# Refining a minibinder against a glutathione S-transferase domain protein

The starting design is a helical minibinder of 77 residues that lays its first two helices against the target, a glutathione S-transferase domain protein from Intrasporangiaceae.

Target sequence: MIHHVTAPETWAKAVEDDTFTESTLGRSLEDEGFIHCCEEDQLGFVLTNFYAGVDHDLVLLTIDPALLTAPLVREVGNPETGEQFPHIYGALNPSAVVATELLHPPHTGQGNVGSR

Starting design: SRPYRAIVDYLASLGNQEFPRKMVKLLLRVANGKGITREEAEREFEELMEEFAPYLTEEEKEEITRKFEALLEEFFN

Computed backbone of the complex, before any changes:
């Protein structure tokens, strides 16, 4: 499974539209060329480095790659380390999202999101 | 679409990140109908191909061009 973090209102609109065209941190798919995702063991890094200062709720999308209609490409996403990240090169079909989880601030790499 | 997926899969196989990313931005404008004309798409495609020509083999250029033309036929007739 791969994961994407987004705003609750953004996900709600995507469900209504039956298509998700946002990327990370308010950037659109068209502007970025792909949707940033991560593997499960990369989620802590993503929350710590990109979302730690966010003071509102987020939604964690759990995505089954086998259900994607757009291409999935694993490529370098962190040039400092050469670490590869999964990128969706097209719109995310909401039908590929098999689970959602509400994440409450503070957003950390500890994995205790939504449990509290 | 089949042509969109075919060209993106091929671009991903090249192992270069900059060229595929720039090309996919153009391909998304074509596939999403964001007011781009066929002539504009062809011009932008040629500019990208010229920019990255030193990093592509002749076989790669031919394959990318063929797949791009298939995409144009799907969205522009």
């Amino acid at each position: 499974m791969i994961h994407h973090v987004t705003a609750p209102e953004t996900w709600a609109k995507a469900v209504e539209d039956d298509t998700f065209t946002e990327s990370t941190l308010g950037r659109s798919l068209e502007d970025e060329g792909f949707i940033h995702c991560c593997e499960e063991d990369q989620l802590g890094f993503v929350l710590t480095n990109f979302y730690a200062g966010v003071d509102h709720d987020l939604v964690l999308l759990t995505i089954d790659p086998a259900l994607l209609t757009a291409p999935l490409v694993r490529e370098v996403g962190n040039p400092e380390t050469g670490e590869q990240f999964p990128h969706i090169y097209g719109a995310l079909n909401p039908s590929a999202v098999v689970a959602t989880e509400l994440l409450h601030p503070p957003h950390t790499g500890q994995g205790n999101v939504g449990s509290r | 679409s089949r042509p969109y997926r075919a060209i993106v899969d091929y671009l991903a196989s090249l192992g270069n990140q900059e060229f595929p990313r720039k090309m996919v931005k153009l391909l998304l404008r074509v596939a999403n109908g964001k007011g781009i004309t066929r002539e504009e798409a062809e011009r932008e495609f040629e500019e990208l191909m010229e920019e990255f020509a030193p990093y592509l083999t002749e076989e790669e250029k031919e394959e990318i061009t063929r797949k791009f033309e298939a995409l144009l036929e799907e969205f522009f007739n």

On binder helix 1, Tyr4, Arg5, Val8 and Ala12 meet a target patch formed by Thr69, Pro71, Val73 and Tyr89. On helix 2, Gln17 and Arg21 reach target Glu75, while Val24, Lys25 and Leu28 lie along the target's acidic stretch from Leu29 to Gly33. In the following loop, binder Lys34 forms a salt bridge with target Glu30.

All structures and changes in binding described here are computed, not measured. Each step mutates the reference, meaning the best binder design so far.

## Step 1

Q: Binder Gln17 touches target Glu75 and Val76, Arg21 meets Phe34 and Glu75, and Lys25 meets Asp31 and Glu32. What follows from Gln17→Asn, Arg21→Tyr and Lys25→Asn?

A: Predicted affinity is lower, and the starting design remains the reference. The variant cannot be placed reliably on the target. Removing two positive charges beside an acidic surface may contribute.

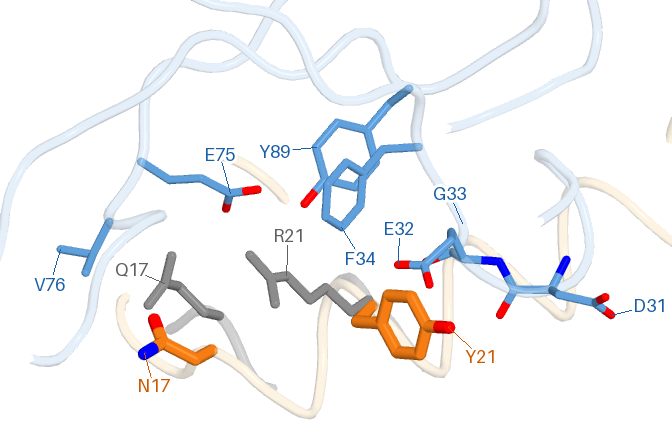
Arg21→Tyr and Gln17→Asn, overlaid on the earlier pose near target Phe34, Glu75 and Val76, with old side chains gray, new ones orange and target residues blue. Throughout, dashed lines are the polar contacts of just the one model drawn; the text follows the consensus of the predictions, so the two can differ.

## Step 2

Q: Binder Gln17 hydrogen-bonds to the backbone of target Val76, Val24 rests on Gly33 and Tyr89, and Lys34 pairs with Glu30. How do Gln17→Ser, Val24→Thr and Lys34→Arg fare?

A: They give lower predicted affinity and are dropped. The new contacts are uncertain. Threonine puts a hydroxyl where valine offered a nonpolar surface, a possible cost that this combination does not isolate.

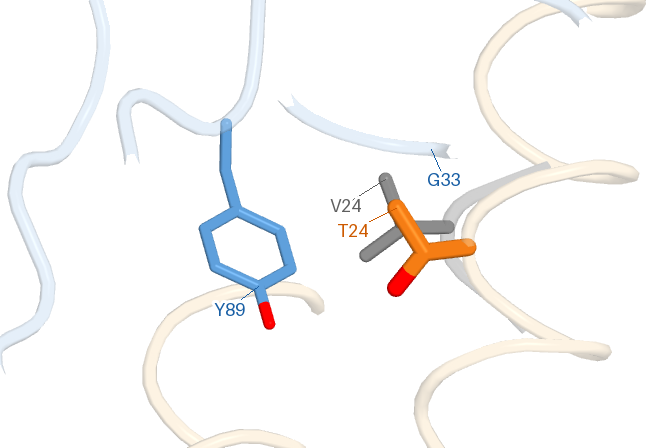
Val24→Thr beside target Gly33 and Tyr89.

## Step 3

Q: Phe75, on binder helix 4, has no lasting contact with the target. What does Phe75→His do?

A: Predicted affinity is about the same, so the reference stays. Distance from the interface may explain this, although the variant's own placement is uncertain.

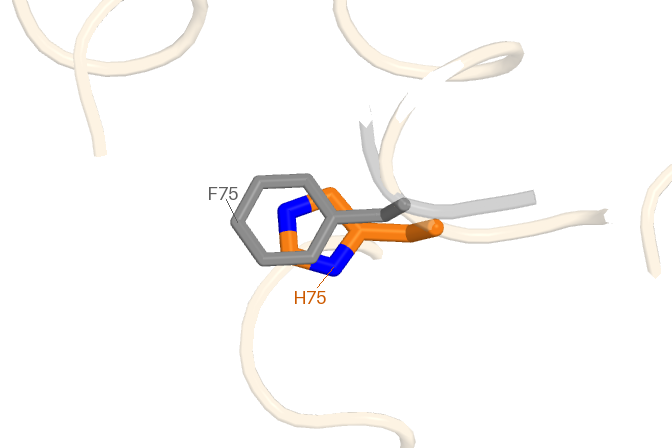
Phe75→His, with no target residue near enough to draw.

## Step 4

Q: Binder Val8 sits against target Pro71 and Tyr89, Arg21 against Phe34 and Glu75, and Leu28 against Leu29 and Gly33. What happens with Val8→Ala, Arg21→Asp and Leu28→Glu?

A: The variant is set aside with lower predicted affinity. No dependable binding arrangement emerges. Two new carboxylates could repel the target's glutamates, and alanine offers less packing surface than valine.

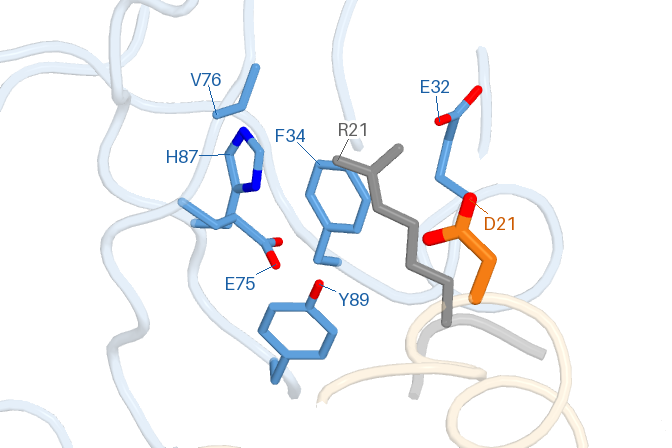
Arg21→Asp, superimposed on the earlier pose near target Glu32, Phe34 and Glu75.

## Step 5

Q: Binder Lys25 contacts target Asp31 and Glu32, Arg29 grazes Glu30, and Lys34 forms a salt bridge with it. What comes of Lys25→Met, Arg29→Glu and Lys34→Arg?

A: Predicted affinity comes out lower, and none is kept. The modelled complex is too uncertain to read, but a more negative helix 2 plausibly suits this acidic stretch less well.

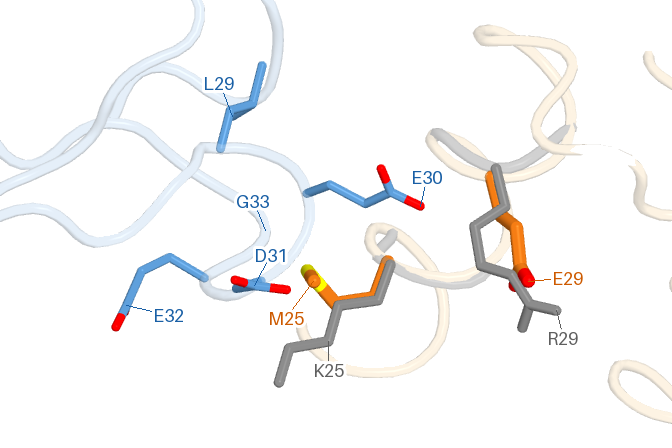
Lys25→Met and Arg29→Glu, overlaid on the earlier pose beside target Glu30, Asp31 and Glu32.

## Step 6

Q: Pro20, in binder helix 2, makes no consistent target contact. What is the effect of Pro20→Leu?

A: Predicted affinity is much higher, and this variant becomes the reference. Leu20 lies against target Tyr89, which binder Arg21 now also contacts, while binder Lys34 loses its salt bridge to Glu30. Leucine probably helps by covering the aromatic ring. Replacing proline, which lacks a backbone amide hydrogen, may also steady the helix.

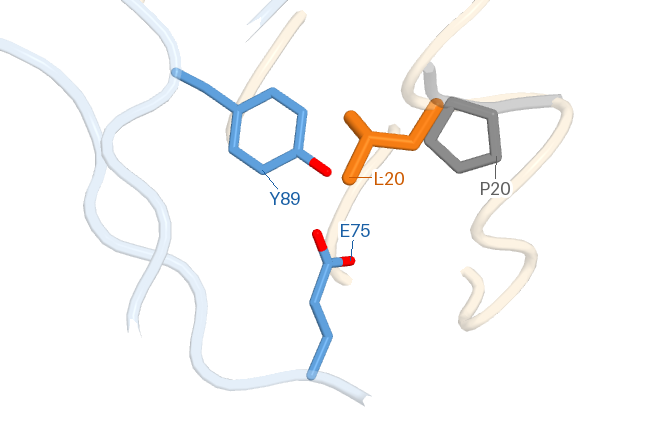
Pro20→Leu near target Glu75 and Tyr89.

## Step 7

Q: Binder Asp9 brushes target Pro71, Leu20 covers Tyr89, and Arg21 engages Phe34, Glu75 and Tyr89. Where do Asp9→Pro, Leu20→Lys and Arg21→Met lead?

A: They lead to much lower predicted affinity and are discarded. Pro9 touches target Pro71, Lys20 bonds with Glu75 and Tyr89, and Met21 meets Gly33, Phe34 and Tyr89. However, binder Gln17 loses its Glu75 packing and Val76 bond, and Lys25 leaves Glu32. A proline within helix 1 and a charge replacing leucine may outweigh the new contacts.

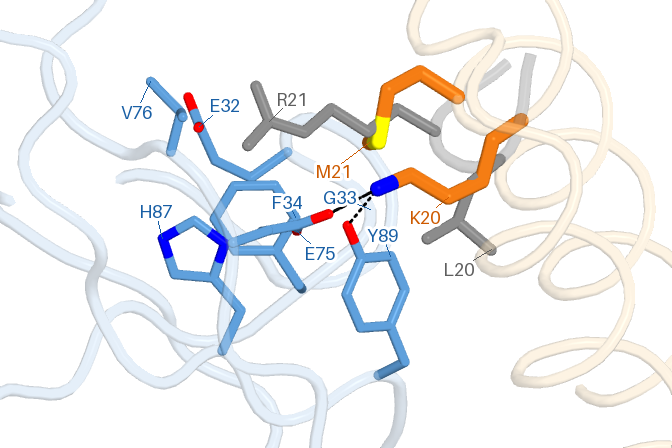
Arg21→Met and Leu20→Lys among target Phe34, Glu75 and Tyr89.

## Step 8

Q: Binder Leu28 nestles against target Leu29 and Gly33. How does Leu28→Asp compare?

A: Its predicted affinity is much lower, so leucine stays. The variant has no trustworthy placement. Aspartate is shorter and charged, so it likely gives up nonpolar packing while bringing negative charge near target Glu30.

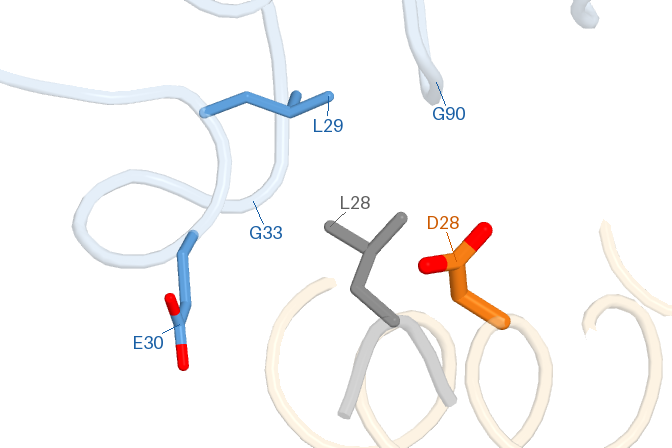
Leu28→Asp beside target Leu29, Glu30 and Gly33.

## Step 9

Q: Binder Arg5 contacts target Thr69 and Pro71, Arg21 reaches Phe34, Glu75 and Tyr89, and Leu28 meets Leu29 and Gly33. What do Arg5→His, Arg21→Val and Leu28→Ala bring?

A: Predicted affinity is far lower, leaving the reference unchanged. New contacts cannot be assigned with confidence. All three side chains become shorter, which may loosen the fit of both helices.

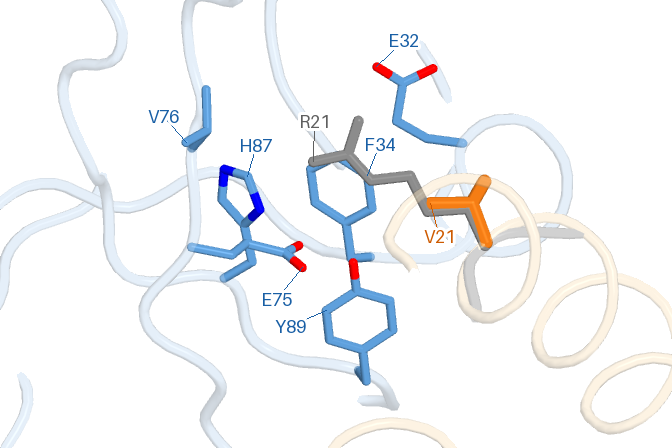
Arg21→Val, placed on the earlier pose near target Phe34, Glu75 and Tyr89.

## Step 10

Q: Binder Arg5 meets target Thr69 and Pro71, Gln17 bonds to Glu75 and Val76, and Val24 touches Gly33 and Tyr89. What results from Arg5→Trp, Gln17→Tyr and Val24→Ser?

A: With much lower predicted affinity, the set is dropped. Trp5 keeps arginine's contacts and adds packing on target Thr69 and Ala70, Tyr17 lies on Val73 and Glu75, and Ser24 adds a bond to the Gly33 backbone. Binder Leu20 gains target Val73, but Arg21 leaves Tyr89 and position 17 loses its hydrogen bonds. Those losses, or burying a polar serine, may cost more than the additions return.

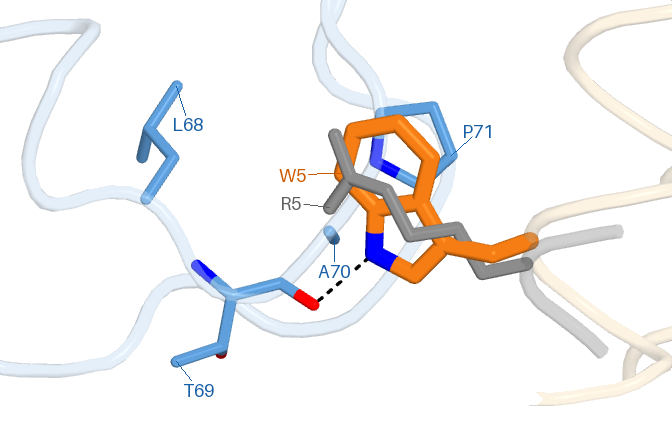
Arg5→Trp against target Thr69, Ala70 and Pro71.

## Step 11

Q: Binder Gln17 hydrogen-bonds to target Glu75 and the Val76 backbone. What does Gln17→Asn do alone?

A: Predicted affinity is lower, and the reference holds. The shorter asparagine keeps its Glu75 contacts but misses Val76, and binder Arg21 loses its hydrogen bond to target Tyr89. These losses may matter because no new contact offsets them.

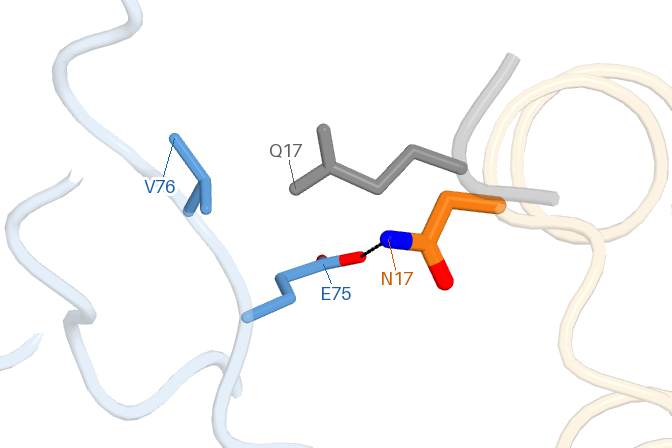
Gln17→Asn next to target Glu75 and Val76.

## Step 12

Q: Binder Val8 touches target Pro71 and Tyr89, Gln17 reaches Glu75 and Val76, and Arg21 meets Phe34, Glu75 and Tyr89. How do Val8→Trp, Gln17→Tyr and Arg21→Tyr turn out?

A: Much lower predicted affinity rules them out. How the variant would sit is unclear. Three bulky rings may crowd the interface, particularly where a small valine already reaches the target.

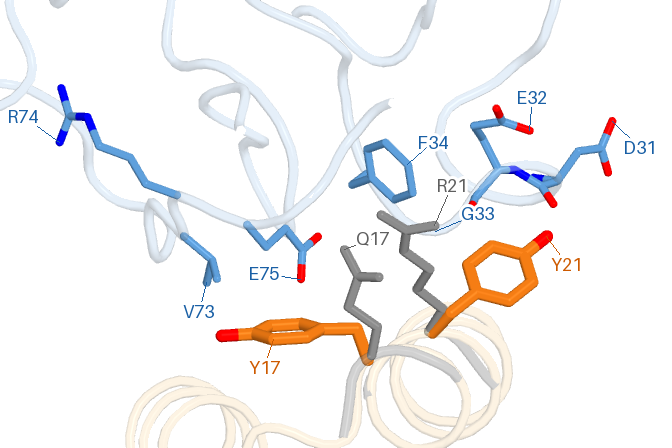
Arg21→Tyr and Gln17→Tyr, overlaid on the earlier pose near target Phe34, Val73 and Glu75.

## Step 13

Q: Binder Arg5 contacts target Thr69 and Pro71, Arg21 engages Phe34, Glu75 and Tyr89, and Val24 meets Gly33 and Tyr89. What about Arg5→Lys, Arg21→Lys and Val24→Leu?

A: Predicted affinity is much lower, and nothing carries forward. No reliable complex is predicted. Charge and nonpolar character are preserved, suggesting that side-chain shape or hydrogen-bond geometry matters at one or more of these positions.

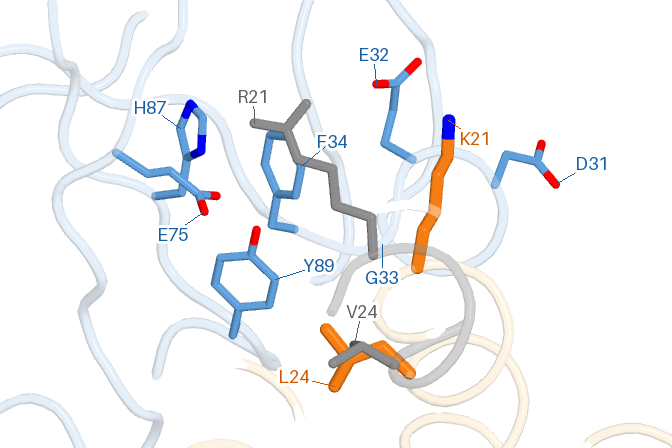
Arg21→Lys and Val24→Leu near target Gly33, Phe34, Glu75 and Tyr89.

## Step 14

Q: Binder Leu28 rests on target Leu29 and Gly33. What changes with Leu28→His?

A: The variant has much lower predicted affinity and is not kept. Histidine touches the same two residues, so the contacts alone do not explain the result. As with aspartate, a polar side chain seems a poor substitute for leucine here.

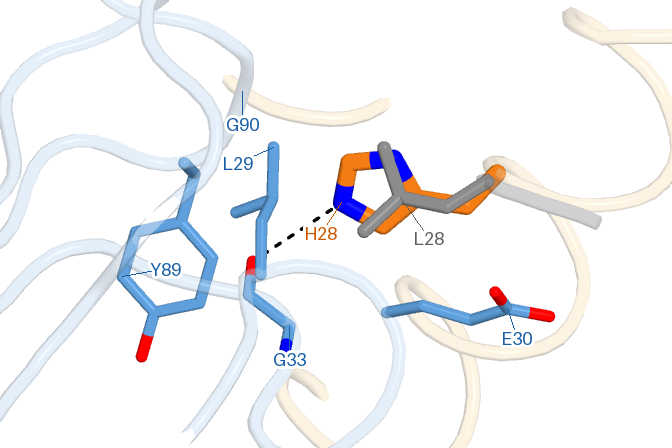
Leu28→His beside target Leu29 and Gly33.

## Step 15

Q: Binder Gln17 bonds to target Glu75 and Val76, while binder Val30 and Lys34 have no persistent target contact in the reference. What follows from Gln17→Ser, Val30→Ile and Lys34→Arg?

A: Predicted affinity is higher, and all three enter the reference. Ser17 hydrogen-bonds to Glu75, while Ile30 and Arg34 make no lasting contact. Binder Leu20 gains target Val73, and binder Asn32 bonds to Glu30. Binder Arg21 trades its Glu75 salt bridge and Tyr89 contacts for a bond to the target's Glu32 backbone. Helix 2 may settle differently, but no single mutation can be credited.

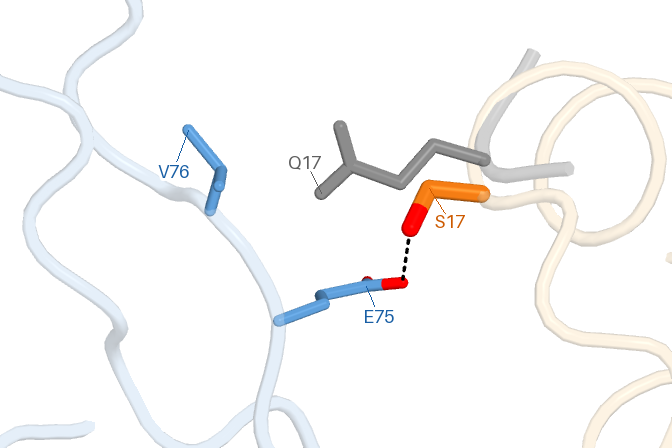
Gln17→Ser near target Glu75 and Val76.

## Step 16

Q: Binder Ser17 bonds to target Glu75, Leu20 covers Val73 and Tyr89, and Lys25 meets Asp31 and Glu32. How do Ser17→Tyr, Leu20→Met and Lys25→Asn fare?

A: Predicted affinity ends up much lower, so the reference stands. The variant's position is unresolved. Added bulk at 17, altered packing at 20 and lost reach or charge at 25 could each contribute.

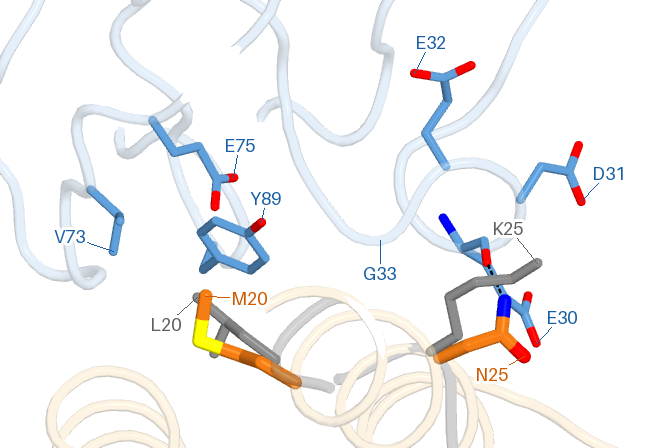
Leu20→Met and Lys25→Asn near target Asp31, Glu32, Val73 and Tyr89.

## Step 17

Q: Binder Leu20 touches target Val73 and Tyr89, Lys25 contacts Asp31 and Glu32, and Glu42 on helix 3 has no regular target partner. What do Leu20→Met, Lys25→Arg and Glu42→Arg do?

A: They yield much lower predicted affinity and are left behind. Met20 and Arg25 preserve the old contacts, Arg42 gains none, and binder Arg21 loses its bond to the target's Glu32 backbone. So small a change in contacts does not readily explain so large a drop.

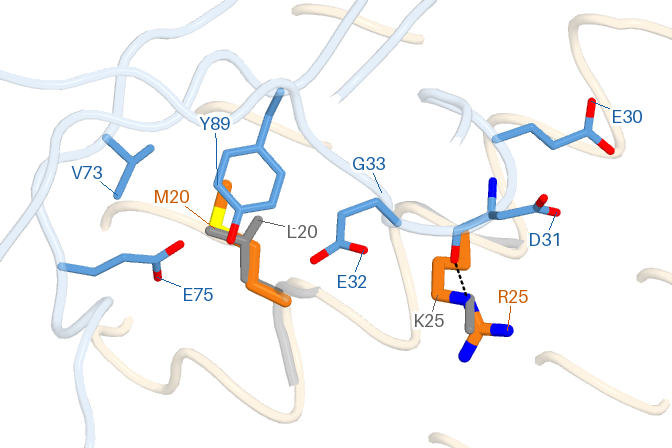
Lys25→Arg and Leu20→Met facing target Asp31, Glu32, Val73 and Tyr89.

## Step 18

Q: Binder Arg5 meets target Thr69 and Pro71, Ala12 touches Val73, and Arg21 contacts Glu32 and Phe34. What happens with Arg5→Leu, Ala12→Leu and Arg21→Phe?

A: The reference is retained, because predicted affinity is far lower. The new contacts are uncertain. Leucine may be too large for alanine's space, and phenylalanine cannot supply arginine's charge or hydrogen bonds.

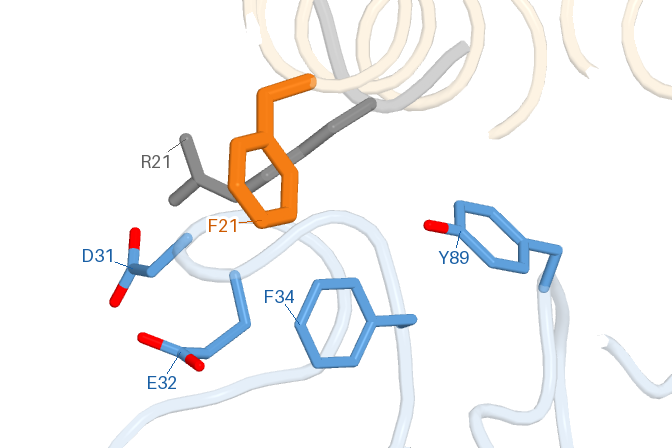
Arg21→Phe near target Glu32, Phe34 and Tyr89.

## Step 19

Q: Binder Arg5 bonds to the target's Thr69 backbone and lies on Pro71, Asp9 skims Pro71, and Ile64 on helix 4 lacks a stable target contact. What comes of Arg5→Val, Asp9→Glu and Ile64→Thr?

A: Higher predicted affinity makes this the new reference. Val5 and Glu9 both sit against Pro71, and binder Arg34 reaches target Glu30. The Thr69 bond disappears, as does the bond from binder Arg21 to target Glu32. Closer packing around Pro71 may compensate, though the mutations are not tested separately.

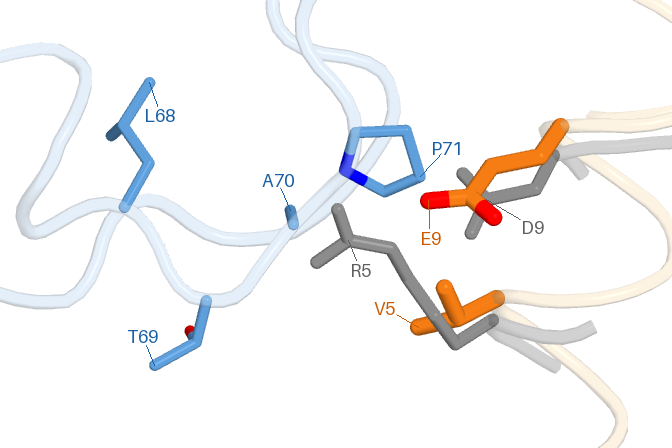
Arg5→Val and Asp9→Glu near target Thr69 and Pro71.

## The resulting design

The best design comes from step 19, with much higher predicted affinity than the start and a confidently modelled interface. It carries Arg5→Val, Asp9→Glu, Gln17→Ser, Pro20→Leu, Val30→Ile, Lys34→Arg and Ile64→Thr.

Final sequence: SRPYVAIVEYLASLGNSEFLRKMVKLLLRIANGRGITREEAEREFEELMEEFAPYLTEEEKEETTRKFEALLEEFFN

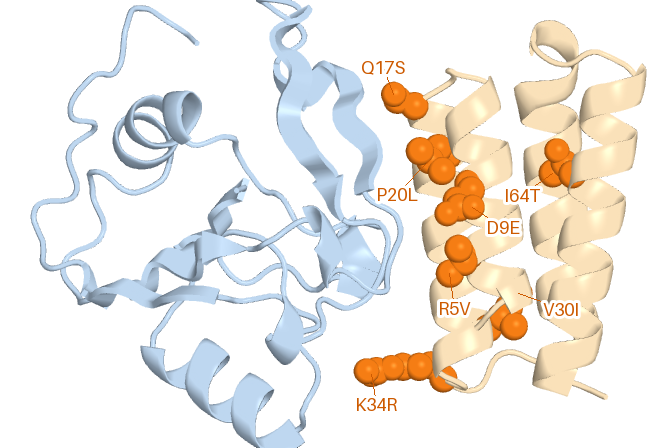
The final complex, with the target pale blue, the binder pale orange and side chains that differ from the start as orange spheres.

## What this target wants from a binder

The predictions favor a nonpolar core of binder Val8, Ala12, Leu20 and Val24 over target Pro71, Val73 and Tyr89, with binder Leu28 against target Leu29 and Gly33. The two leucines have the clearest support, since single mutations test both positions. Binder Tyr4 bonds to the Tyr89 backbone but is never varied.

Around this core, the favored binder offers polar or positive side chains to the target's acidic surface: Ser17 to Glu75, Lys25 to Asp31 and Glu32, and Arg29, Asn32 and Arg34 to Glu30. Binder Arg21 stays on target Phe34. Every variant replacing it has lower predicted affinity, though always alongside other mutations, and its salt bridge appears dispensable. Binder positions 5 and 9 accept valine and glutamate against target Pro71.

The predictions argue against polar residues at binder position 28, proline at 20 and asparagine at 17. More tentatively, they disfavor added negative charge on helix 2, replacements for Val24, and bulky side chains at 8, 12 or 17.